Changing a minibinder against a siderophore biosynthesis protein

A phenylalanine lies at the heart of a helical, largely hydrophobic surface on the target, a siderophore biosynthesis protein from the Rhizobium/Agrobacterium group. The binder has 70 residues. All complexes here are computer models, and all binding outcomes are predictions drawn from them, not measurements.

Target sequence, possibly a single domain: MMHFTRETMTVLAVLTACACRPGRKLAFRELTDLHNGPTGEVVKSILLLLRHELLHREPDGRVMLAINPASVTLGGILRLTQPDLLQWDKQQSHRQRNVFSLAVEAASVNFVRMADQFTLADLIADHPSGTCHAA

Starting binder: MSEEEASRIAMVLFEEYLKTGDEEALRAFLELVRDRPSFGFFFILAKLAARKNGIPGLERVLREFERRRR

Predicted complex (target, then binder):
């Protein structure tokens, strides 16, 4: 089921924090301190990103981007946080389809396709990069 | 309305706006997003679409709406 929830926003916040400068390394505590949300949710997001190799963990325990932000689409992030996204329409019987369920399926497909047009780099360019000035 | 139903309606409303230019659909979309802080991804995507794709009127409506949010 699609949840554009706190998990998706937390994942984006972690990625944005790591991507605001090339090579930025952050401790788990620094990421939990920067995000205005539950600490456990931030930790879960970091672990998810490490598991999927979007982050890399240094020997000192700090994390950094493992990939080029221009190579990660917002649609790809949705697929990561919404693992059943591609199976949305397969949970419904073809014989139970109606005009509303077909419209929802089409809108969902088109929404993910639109999200695939934008990258983490696009999001960073839109975000105030000045939050990294204190380095 | 459940978060699942709201997200499905939001996607339908945004697509309707993109296909037809119906600003009432866009405003309904924004009201759903405004009332649900967890729907920030919808707002981020709408802002990126307005800026990068140059969709007529979308940037204006988003700017006006953003000024009026809590």
């Amino acid at each position: 089921m699609m949840h554009f929830t706190r998990e998706t926003m937390t994942v984006l916040a972690v990625l944005t924090a790591c991507a605001c400068r090339p090579g930025r390394k952050l401790a788990f505590r620094e990421l939990t301190d920067l995000h205005n949300g539950p600490t456990g949710e931030v930790v879960k997001s970091i672990l998810l990103l490490l598991r999927h190799e979007l982050l890399h963990r240094e020997p000192d325990g700090r994390v950094m981007l493992a990939i080029n932000p221009a190579s990660v689409t917002l649609g790809g992030i949705l697929r990561l946080t919404q693992p059943d996204l591609l199976q949305w329409d397969k949970q419904q019987s073809h014989r139970q389809r109606n005009v509303f369920s077909l419209a929802v399926e089409a809108a969902s497909v088109n929404f993910v396709r639109m999200a695939d047009q934008f990258t983490l780099a696009d999001l960073i360019a839109d975000h105030p990069s000045g939050t990294c000035h204190a380095a | 309305m459940s978060e699942e139903e709201a997200s499905r309606i939001a996607m339908v409303l945004f697509e309707e706006y993109l296909k037809t230019g119906d600003e009432e659909a866009l405003r309904a979309f924004l009201e759903l997003v405004r009332d649900r802080p967890s729907f920030g991804f919808f707002f981020i995507l709408a802002k990126l679409a307005a800026r990068k794709n140059g969709i007529p009127g979308l940037e204006r409506v988003l700017r006006e709406f953003e000024r009026r949010r809590r």

That central residue is the target's Phe111, and the binder meets the surface around it with helices 1 and 3. Each variant is made from, and compared with, the best design so far, called the baseline. Changed residues are always the binder's, and the partners they touch are the target's.

Variant 1 puts glutamine in place of Arg8, tyrosine in place of Phe41 and glutamate in place of Ala49. Arg8 rests on Val104, Ala49 grazes Met114 and Phe118, and Phe41 sits among Phe4, Thr8, Leu12, Leu74, Leu78 and Phe111. Predicted binding is much weaker, and no reliable pose emerges. A hydroxyl or a charge may be costly in such oily surroundings, though no change is tested alone.

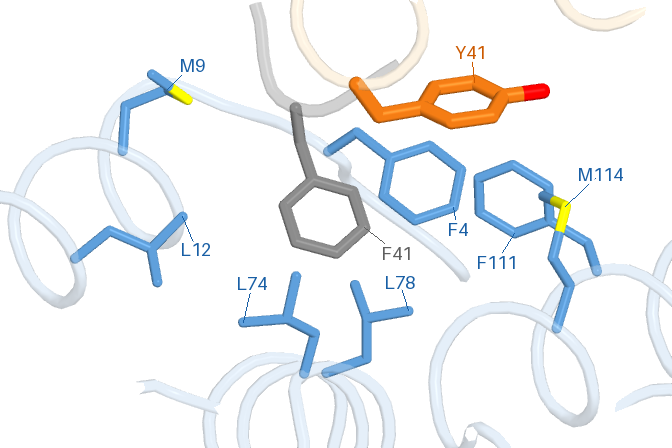
Tyrosine in place of Phe41, overlaid on the baseline pose near target Leu12, Leu74 and Phe111, with the old side chain gray, the new one orange and target residues blue. Here and below, any dashes link polar atoms that lie close in one sampled model; a bond that most other predictions lack is treated as absent in the text.

Variant 2 has tyrosine in place of Arg8, isoleucine in place of Phe41 and histidine in place of Arg51, which forms a salt bridge with Asp126. The predicted loss is large. The binder's placement is too uncertain to show which change is responsible.

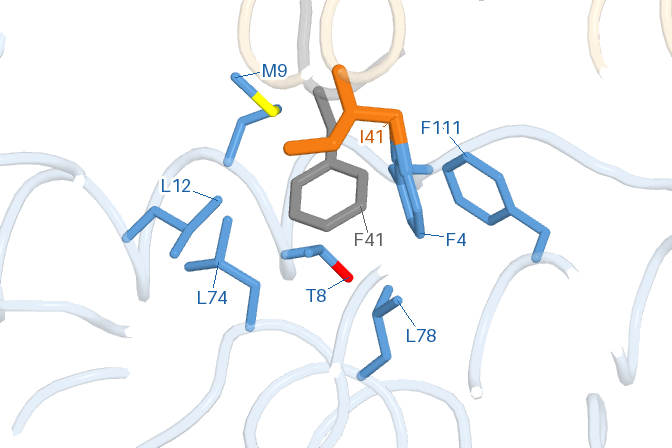
Isoleucine in place of Phe41, with target Leu12, Leu74, Leu78 and Phe111.

Variant 3 carries glutamine in place of Ser7, phenylalanine in place of Met11, valine in place of Leu45 and lysine in place of Arg51, the partner of Asp126. Ser7 touches Phe4; Met11 touches Met2, Phe4, Ser108 and Phe111; Leu45 covers Phe111, Met114, Ala115 and Phe118. It outperforms in silico and becomes the baseline. Phe11 trades Met2 for Ala107, Val45 gives up Phe118, Gln7 stays on Phe4 and Lys51 keeps the salt bridge. A ring packed against the target's phenylalanines is a plausible benefit, but the credit belongs to the set.

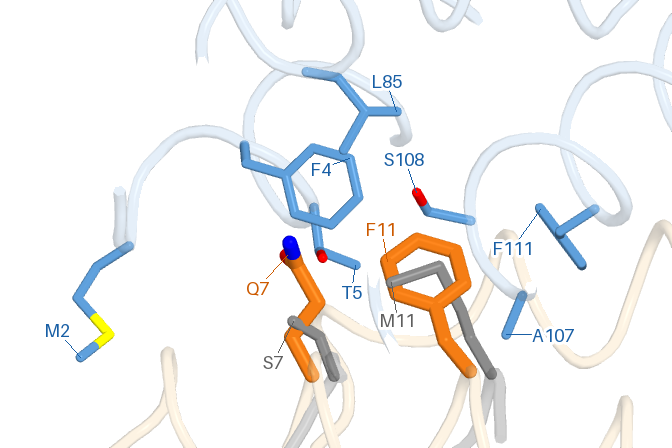
Phenylalanine in place of Met11 and glutamine in place of Ser7, with target Phe4, Ala107 and Phe111.

Variant 4 places arginine in place of Asn53, a helix 3 residue that only brushes Gln117 and Phe118. Predicted binding is stronger, and the change is kept. Arg53 merely skims Met114 and Gln117, so contacts do not explain the gain.

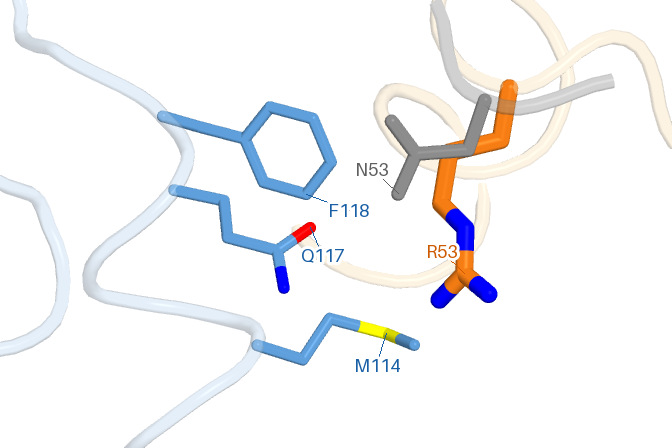
Arginine in place of Asn53, with target Met114, Gln117 and Phe118.

Variant 5 combines glutamine in place of Glu4, tyrosine in place of Phe11, leucine in place of Glu15 and alanine in place of Arg53. Glu4 and Arg53 are marginal contacts, Phe11 packs against Phe4, Ala107, Ser108 and Phe111, and Glu15 hydrogen-bonds to Asn110 and the Ala107 backbone. The combination is expected to hurt badly. Gln4 reaches Met1, but Tyr11 leaves Ser108 and Phe111, Leu15 cannot make those hydrogen bonds and Ala53 loses touch. Several of these losses may add together.

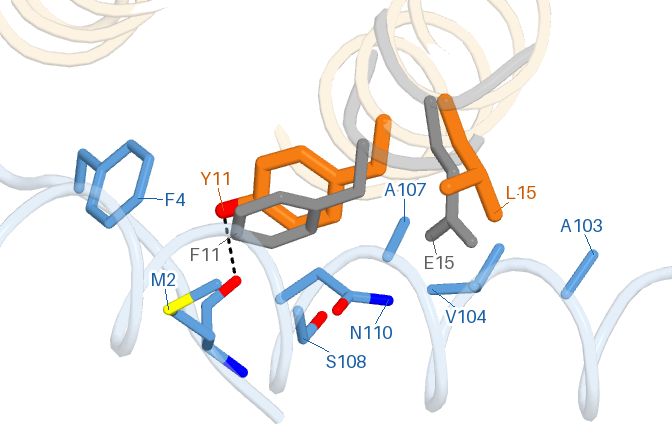
Tyrosine in place of Phe11 and leucine in place of Glu15, with target Phe4, Ala107 and Asn110.

Variant 6 works along helix 1, with histidine in place of Arg8, methionine in place of Phe11, glutamate in place of Phe14 and methionine in place of Leu18. The original side chains span Val104, Phe4, Phe111 and Met114. It is predicted to bind far worse, without a dependable pose. Removing both rings from Phe111 and bringing in a charge probably spoils the hydrophobic face.

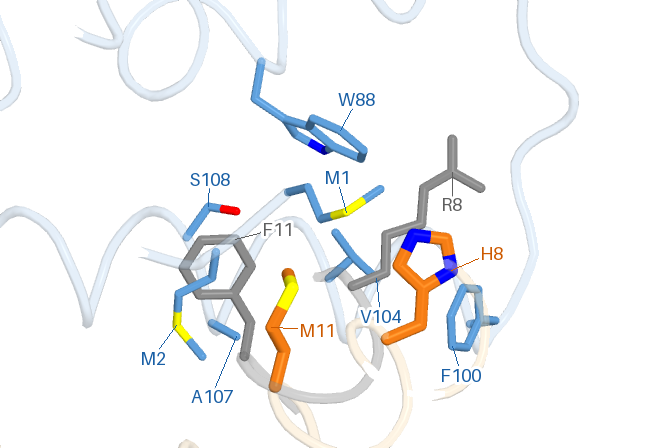
Methionine in place of Phe11 and histidine in place of Arg8, with target Phe100, Val104 and Ser108.

Variant 7 has only isoleucine in place of Phe41, whose ring now contacts Thr8, Leu12, Leu74, Leu78 and Phe111. The result is a predicted gain and a new baseline. Ile41 retains just Leu78, while the binder's Val12 picks up the target's Phe100. The smaller side chain may let the binder settle better as a whole. The loss in variant 2 therefore likely came from the accompanying changes or the earlier background.

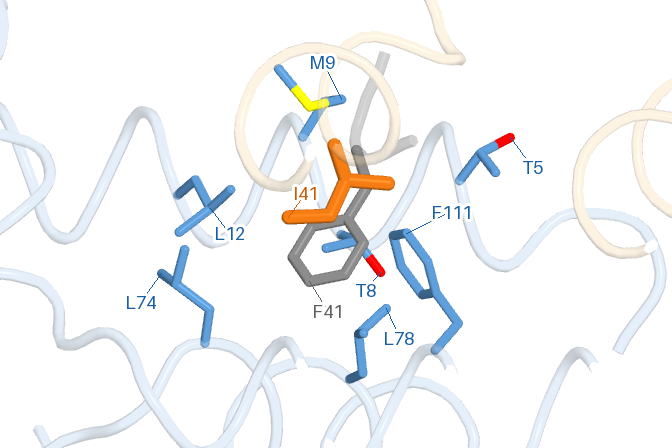
Isoleucine in place of Phe41, with target Thr8, Leu74, Leu78 and Phe111.

Variant 8 sets glutamate in place of Ser38, a loop residue lying against Thr5. Predicted binding is much weaker. Glu38 touches both Thr5 and Arg6 but forms no salt bridge, and the binder's distant Lys52 loses its bridge to Asp122. The longer, charged side chain may shift how helix 3 lies.

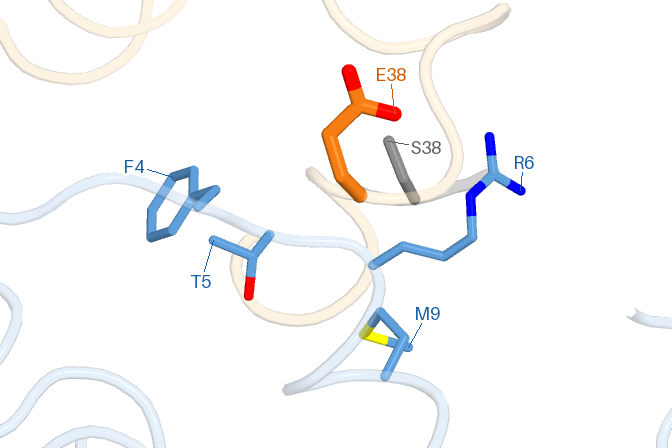
Glutamate in place of Ser38, with target Thr5, Arg6 and Met9.

Variant 9 brings asparagine in place of Gln7, asparagine in place of Leu48, arginine in place of Lys52 and methionine in place of Arg53. Gln7 touches Phe4, Leu48 lies on Phe118, Asp122 and Asp126, Lys52 pairs with Asp122, and Arg53 grazes Gln117. It underperforms severely in silico and finds no trustworthy pose. Replacing the leucine over Phe118 with a short polar residue is one possible cause.

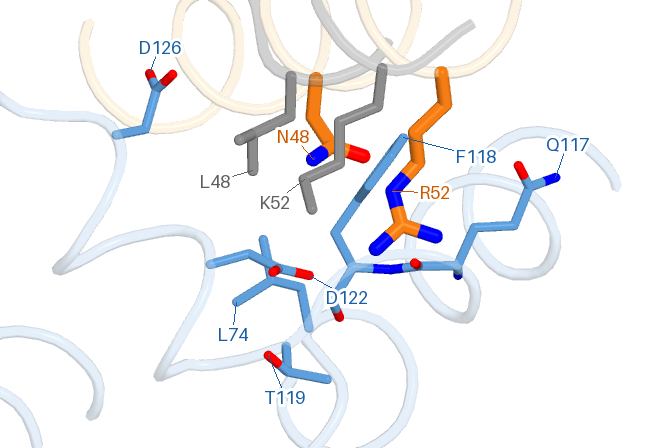
Asparagine in place of Leu48 and arginine in place of Lys52, overlaid on the baseline pose near target Phe118, Asp122 and Asp126.

Variant 10 isolates asparagine in place of Gln7, the neighbor of Phe4. Predicted binding is essentially unchanged, and Gln7 stays. Asn7 touches His3 and hydrogen-bonds to the Phe4 backbone, while the binder's Arg8 loses Phe100. The position appears tolerant, which points to the helix 3 changes in variant 9.

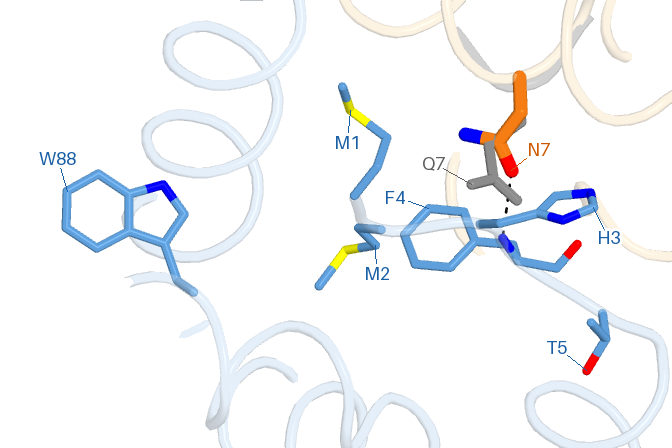
Asparagine in place of Gln7, with target His3, Phe4 and Trp88.

Variant 11 uses valine in place of Phe14, which packs against Phe111 and Met114. This brings a predicted loss. Val14 has no lasting contact with the target, presumably because it is too short, and a new salt bridge from the binder's Lys47 to Asp126 does not compensate.

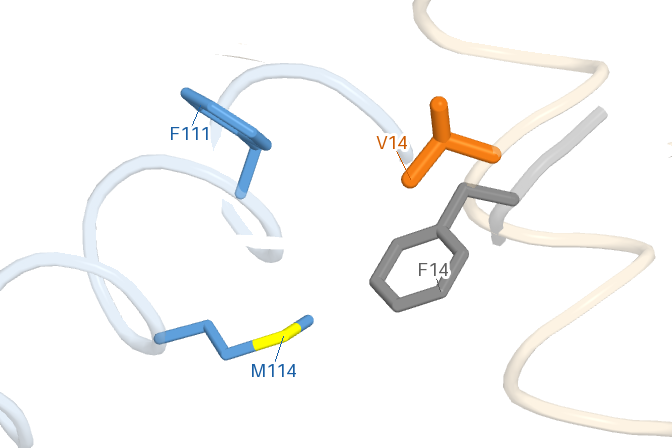
Valine in place of Phe14, with target Phe111 and Met114.

Variant 12 has tyrosine in place of Glu4, leucine in place of Phe14, alanine in place of Val45 and tyrosine in place of Leu48. Glu4 has no stable partner, Phe14 and Val45 share Phe111 and Met114, and Leu48 covers Phe118. It is predicted to bind much worse, and its pose is unresolved. The changes shrink side chains at the center and enlarge one nearby, and either could upset the fit.

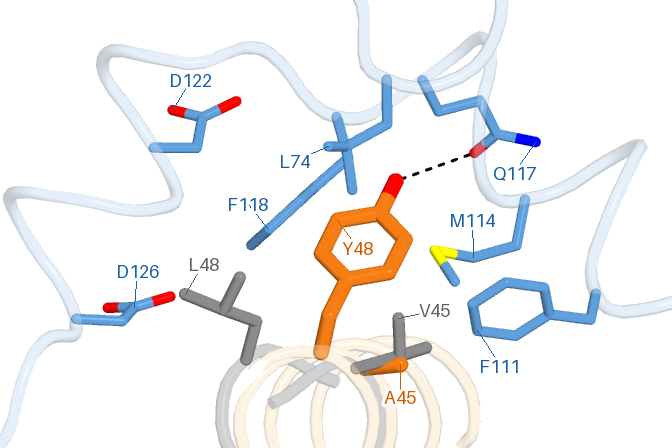
Tyrosine in place of Leu48 and alanine in place of Val45, with target Phe111, Met114 and Phe118.

Variant 13 takes just tyrosine in place of Leu48, between Phe118, Asp122 and Asp126. The predicted loss is large, again with no credible pose. The rigid ring probably does not fit where leucine does, and this change alone could account for variant 12.

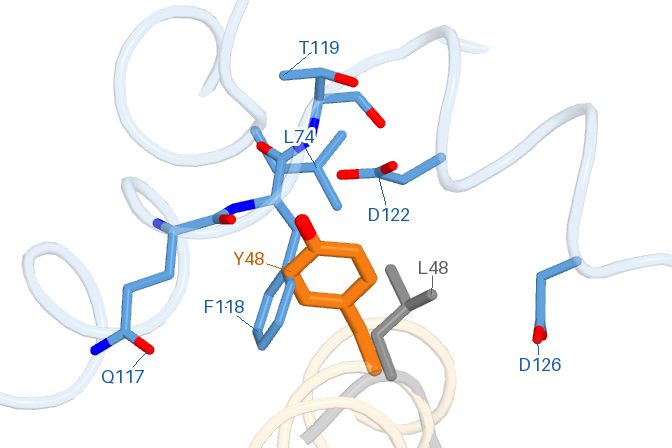
Tyrosine in place of Leu48, overlaid on the baseline pose near target Phe118, Asp122 and Asp126.

Variant 14 puts histidine in place of Lys52, which lies on Phe118 and forms a salt bridge with Asp122. It performs about equally in silico, so lysine remains. His52 keeps Phe118 but drops the bridge. That charge pair seems dispensable, and its loss is unlikely to explain variant 8 by itself.

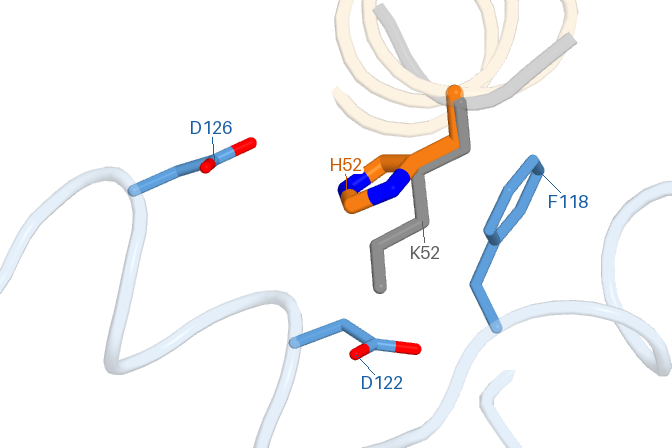
Histidine in place of Lys52, with target Phe118, Asp122 and Asp126.

Variant 15 joins valine in place of Arg8, phenylalanine in place of Glu15 and methionine in place of Leu48. Arg8 touches Phe100 and Val104, Glu15 hydrogen-bonds to Asn110, and Leu48 sits by Phe118 and the aspartates. Together they are expected to hurt greatly. Val8 keeps its partners, Met48 trades Asp126 for Leu123, and Phe15 reaches Phe111 and Met114 but forfeits the hydrogen bond. The binder's Phe14 loses Phe111 and its Val12 loses Phe100 and Val104, suggesting that the new ring displaces useful packing.

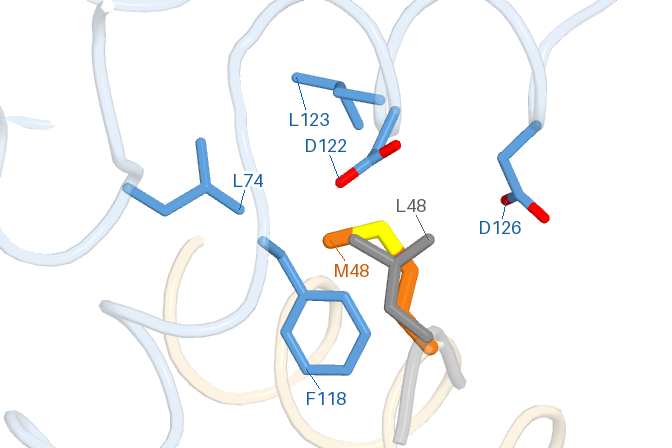
Methionine in place of Leu48, with target Phe118, Asp122 and Leu123.

Variant 16 introduces lysine in place of Glu15, the residue against Ala107 and Asn110. Predicted binding is weaker. Lys15 keeps only Ala107, and the binder's Arg8 and Val12 both come off Phe100. Every replacement tried here loses the hydrogen bond to Asn110, which may help hold helix 1 in position.

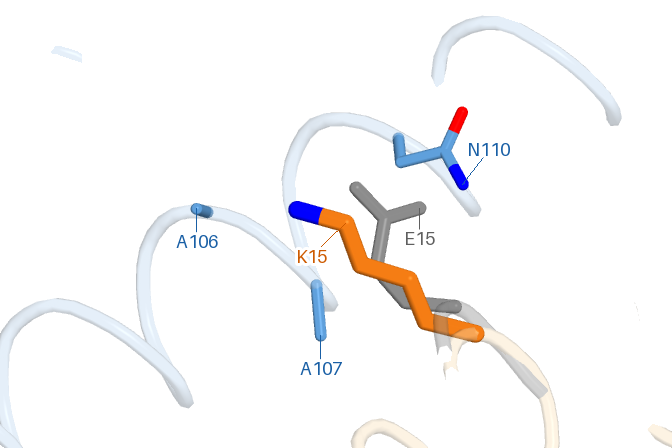
Lysine in place of Glu15, with target Ala106, Ala107 and Asn110.

Variant 17 carries histidine in place of Gln7, valine in place of Phe14 and glutamate in place of Lys52, residues that meet Phe4, Phe111 and Asp122 respectively. It underperforms by a wide margin in silico, with no reliable placement. Val14 is already unfavorable alone, and Glu52 may add repulsion from Asp122.

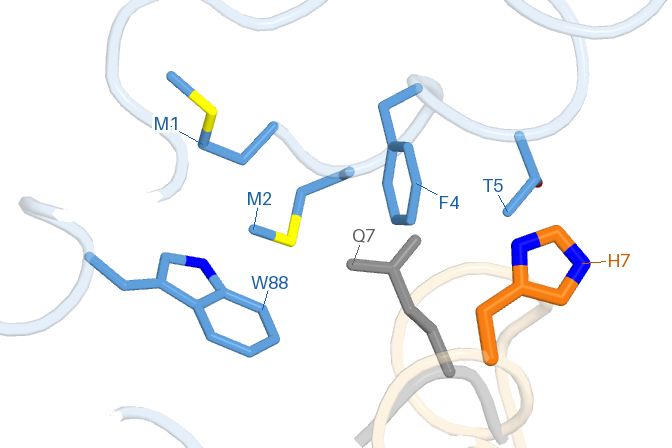
Histidine in place of Gln7, overlaid on the baseline pose near target Phe4, Thr5 and Trp88.

Variant 18 has serine in place of Glu3, methionine in place of Gln7 and lysine in place of Arg8. Glu3 makes no persistent contact, Gln7 touches Phe4, and Arg8 touches Phe100 and Val104. It is predicted to bind better and becomes the baseline. Ser3 stays clear of the target, Met7 and Lys8 keep the old partners and both add Trp88, and the binder's Phe11 gains Leu85. Flexible chains lying against the tryptophan plausibly extend the hydrophobic interface, though no change is isolated.

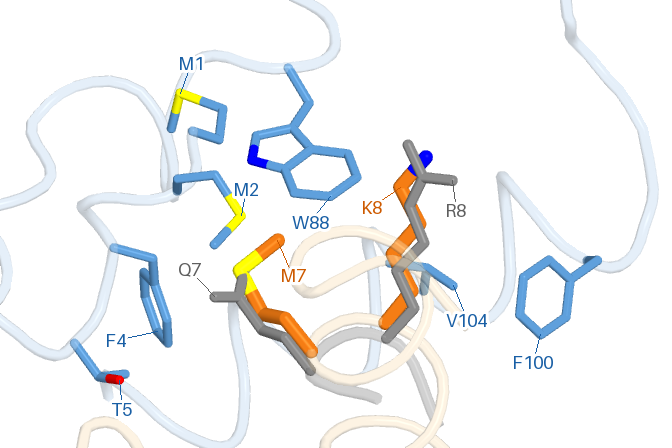
Lysine in place of Arg8 and methionine in place of Gln7, with target Phe4, Trp88, Phe100 and Val104.

Variant 18 is the best design overall, with a confidently modeled interface and far stronger predicted binding than the start. It carries the changes from variants 3, 4, 7 and 18: Ser3, Met7, Lys8, Phe11, Ile41, Val45, Lys51 and Arg53.

Final binder: MSSEEAMKIAFVLFEEYLKTGDEEALRAFLELVRDRPSFGIFFIVAKLAAKKRGIPGLERVLREFERRRR

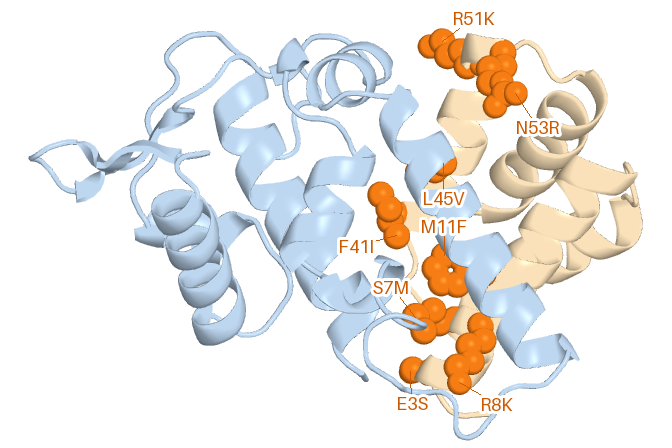
The final complex, with the target pale blue, the binder pale orange and side chains that differ from the start as orange spheres.

The predictions favor a binder that surrounds the target's Phe111 with well-fitted hydrophobic side chains: phenylalanines at binder positions 11, 14 and 42, and valine at 45. They prefer isoleucine to phenylalanine at 41, beside the target's Leu78, and retain leucine at 48, over its Phe118. Methionine at 7 and lysine at 8, favored as part of a set, extend the interface to the target's Trp88.

Among polar binder positions, the predictions favor glutamate at 15 for the target's Asn110, serine at 38 and, for unclear reasons, arginine at 53. Lysines at 51 and 52 complement the target's Asp126 and Asp122, although histidine does about as well at 52. The changes most clearly disfavored are valine at 14, lysine at 15, glutamate at 38 and tyrosine at 48.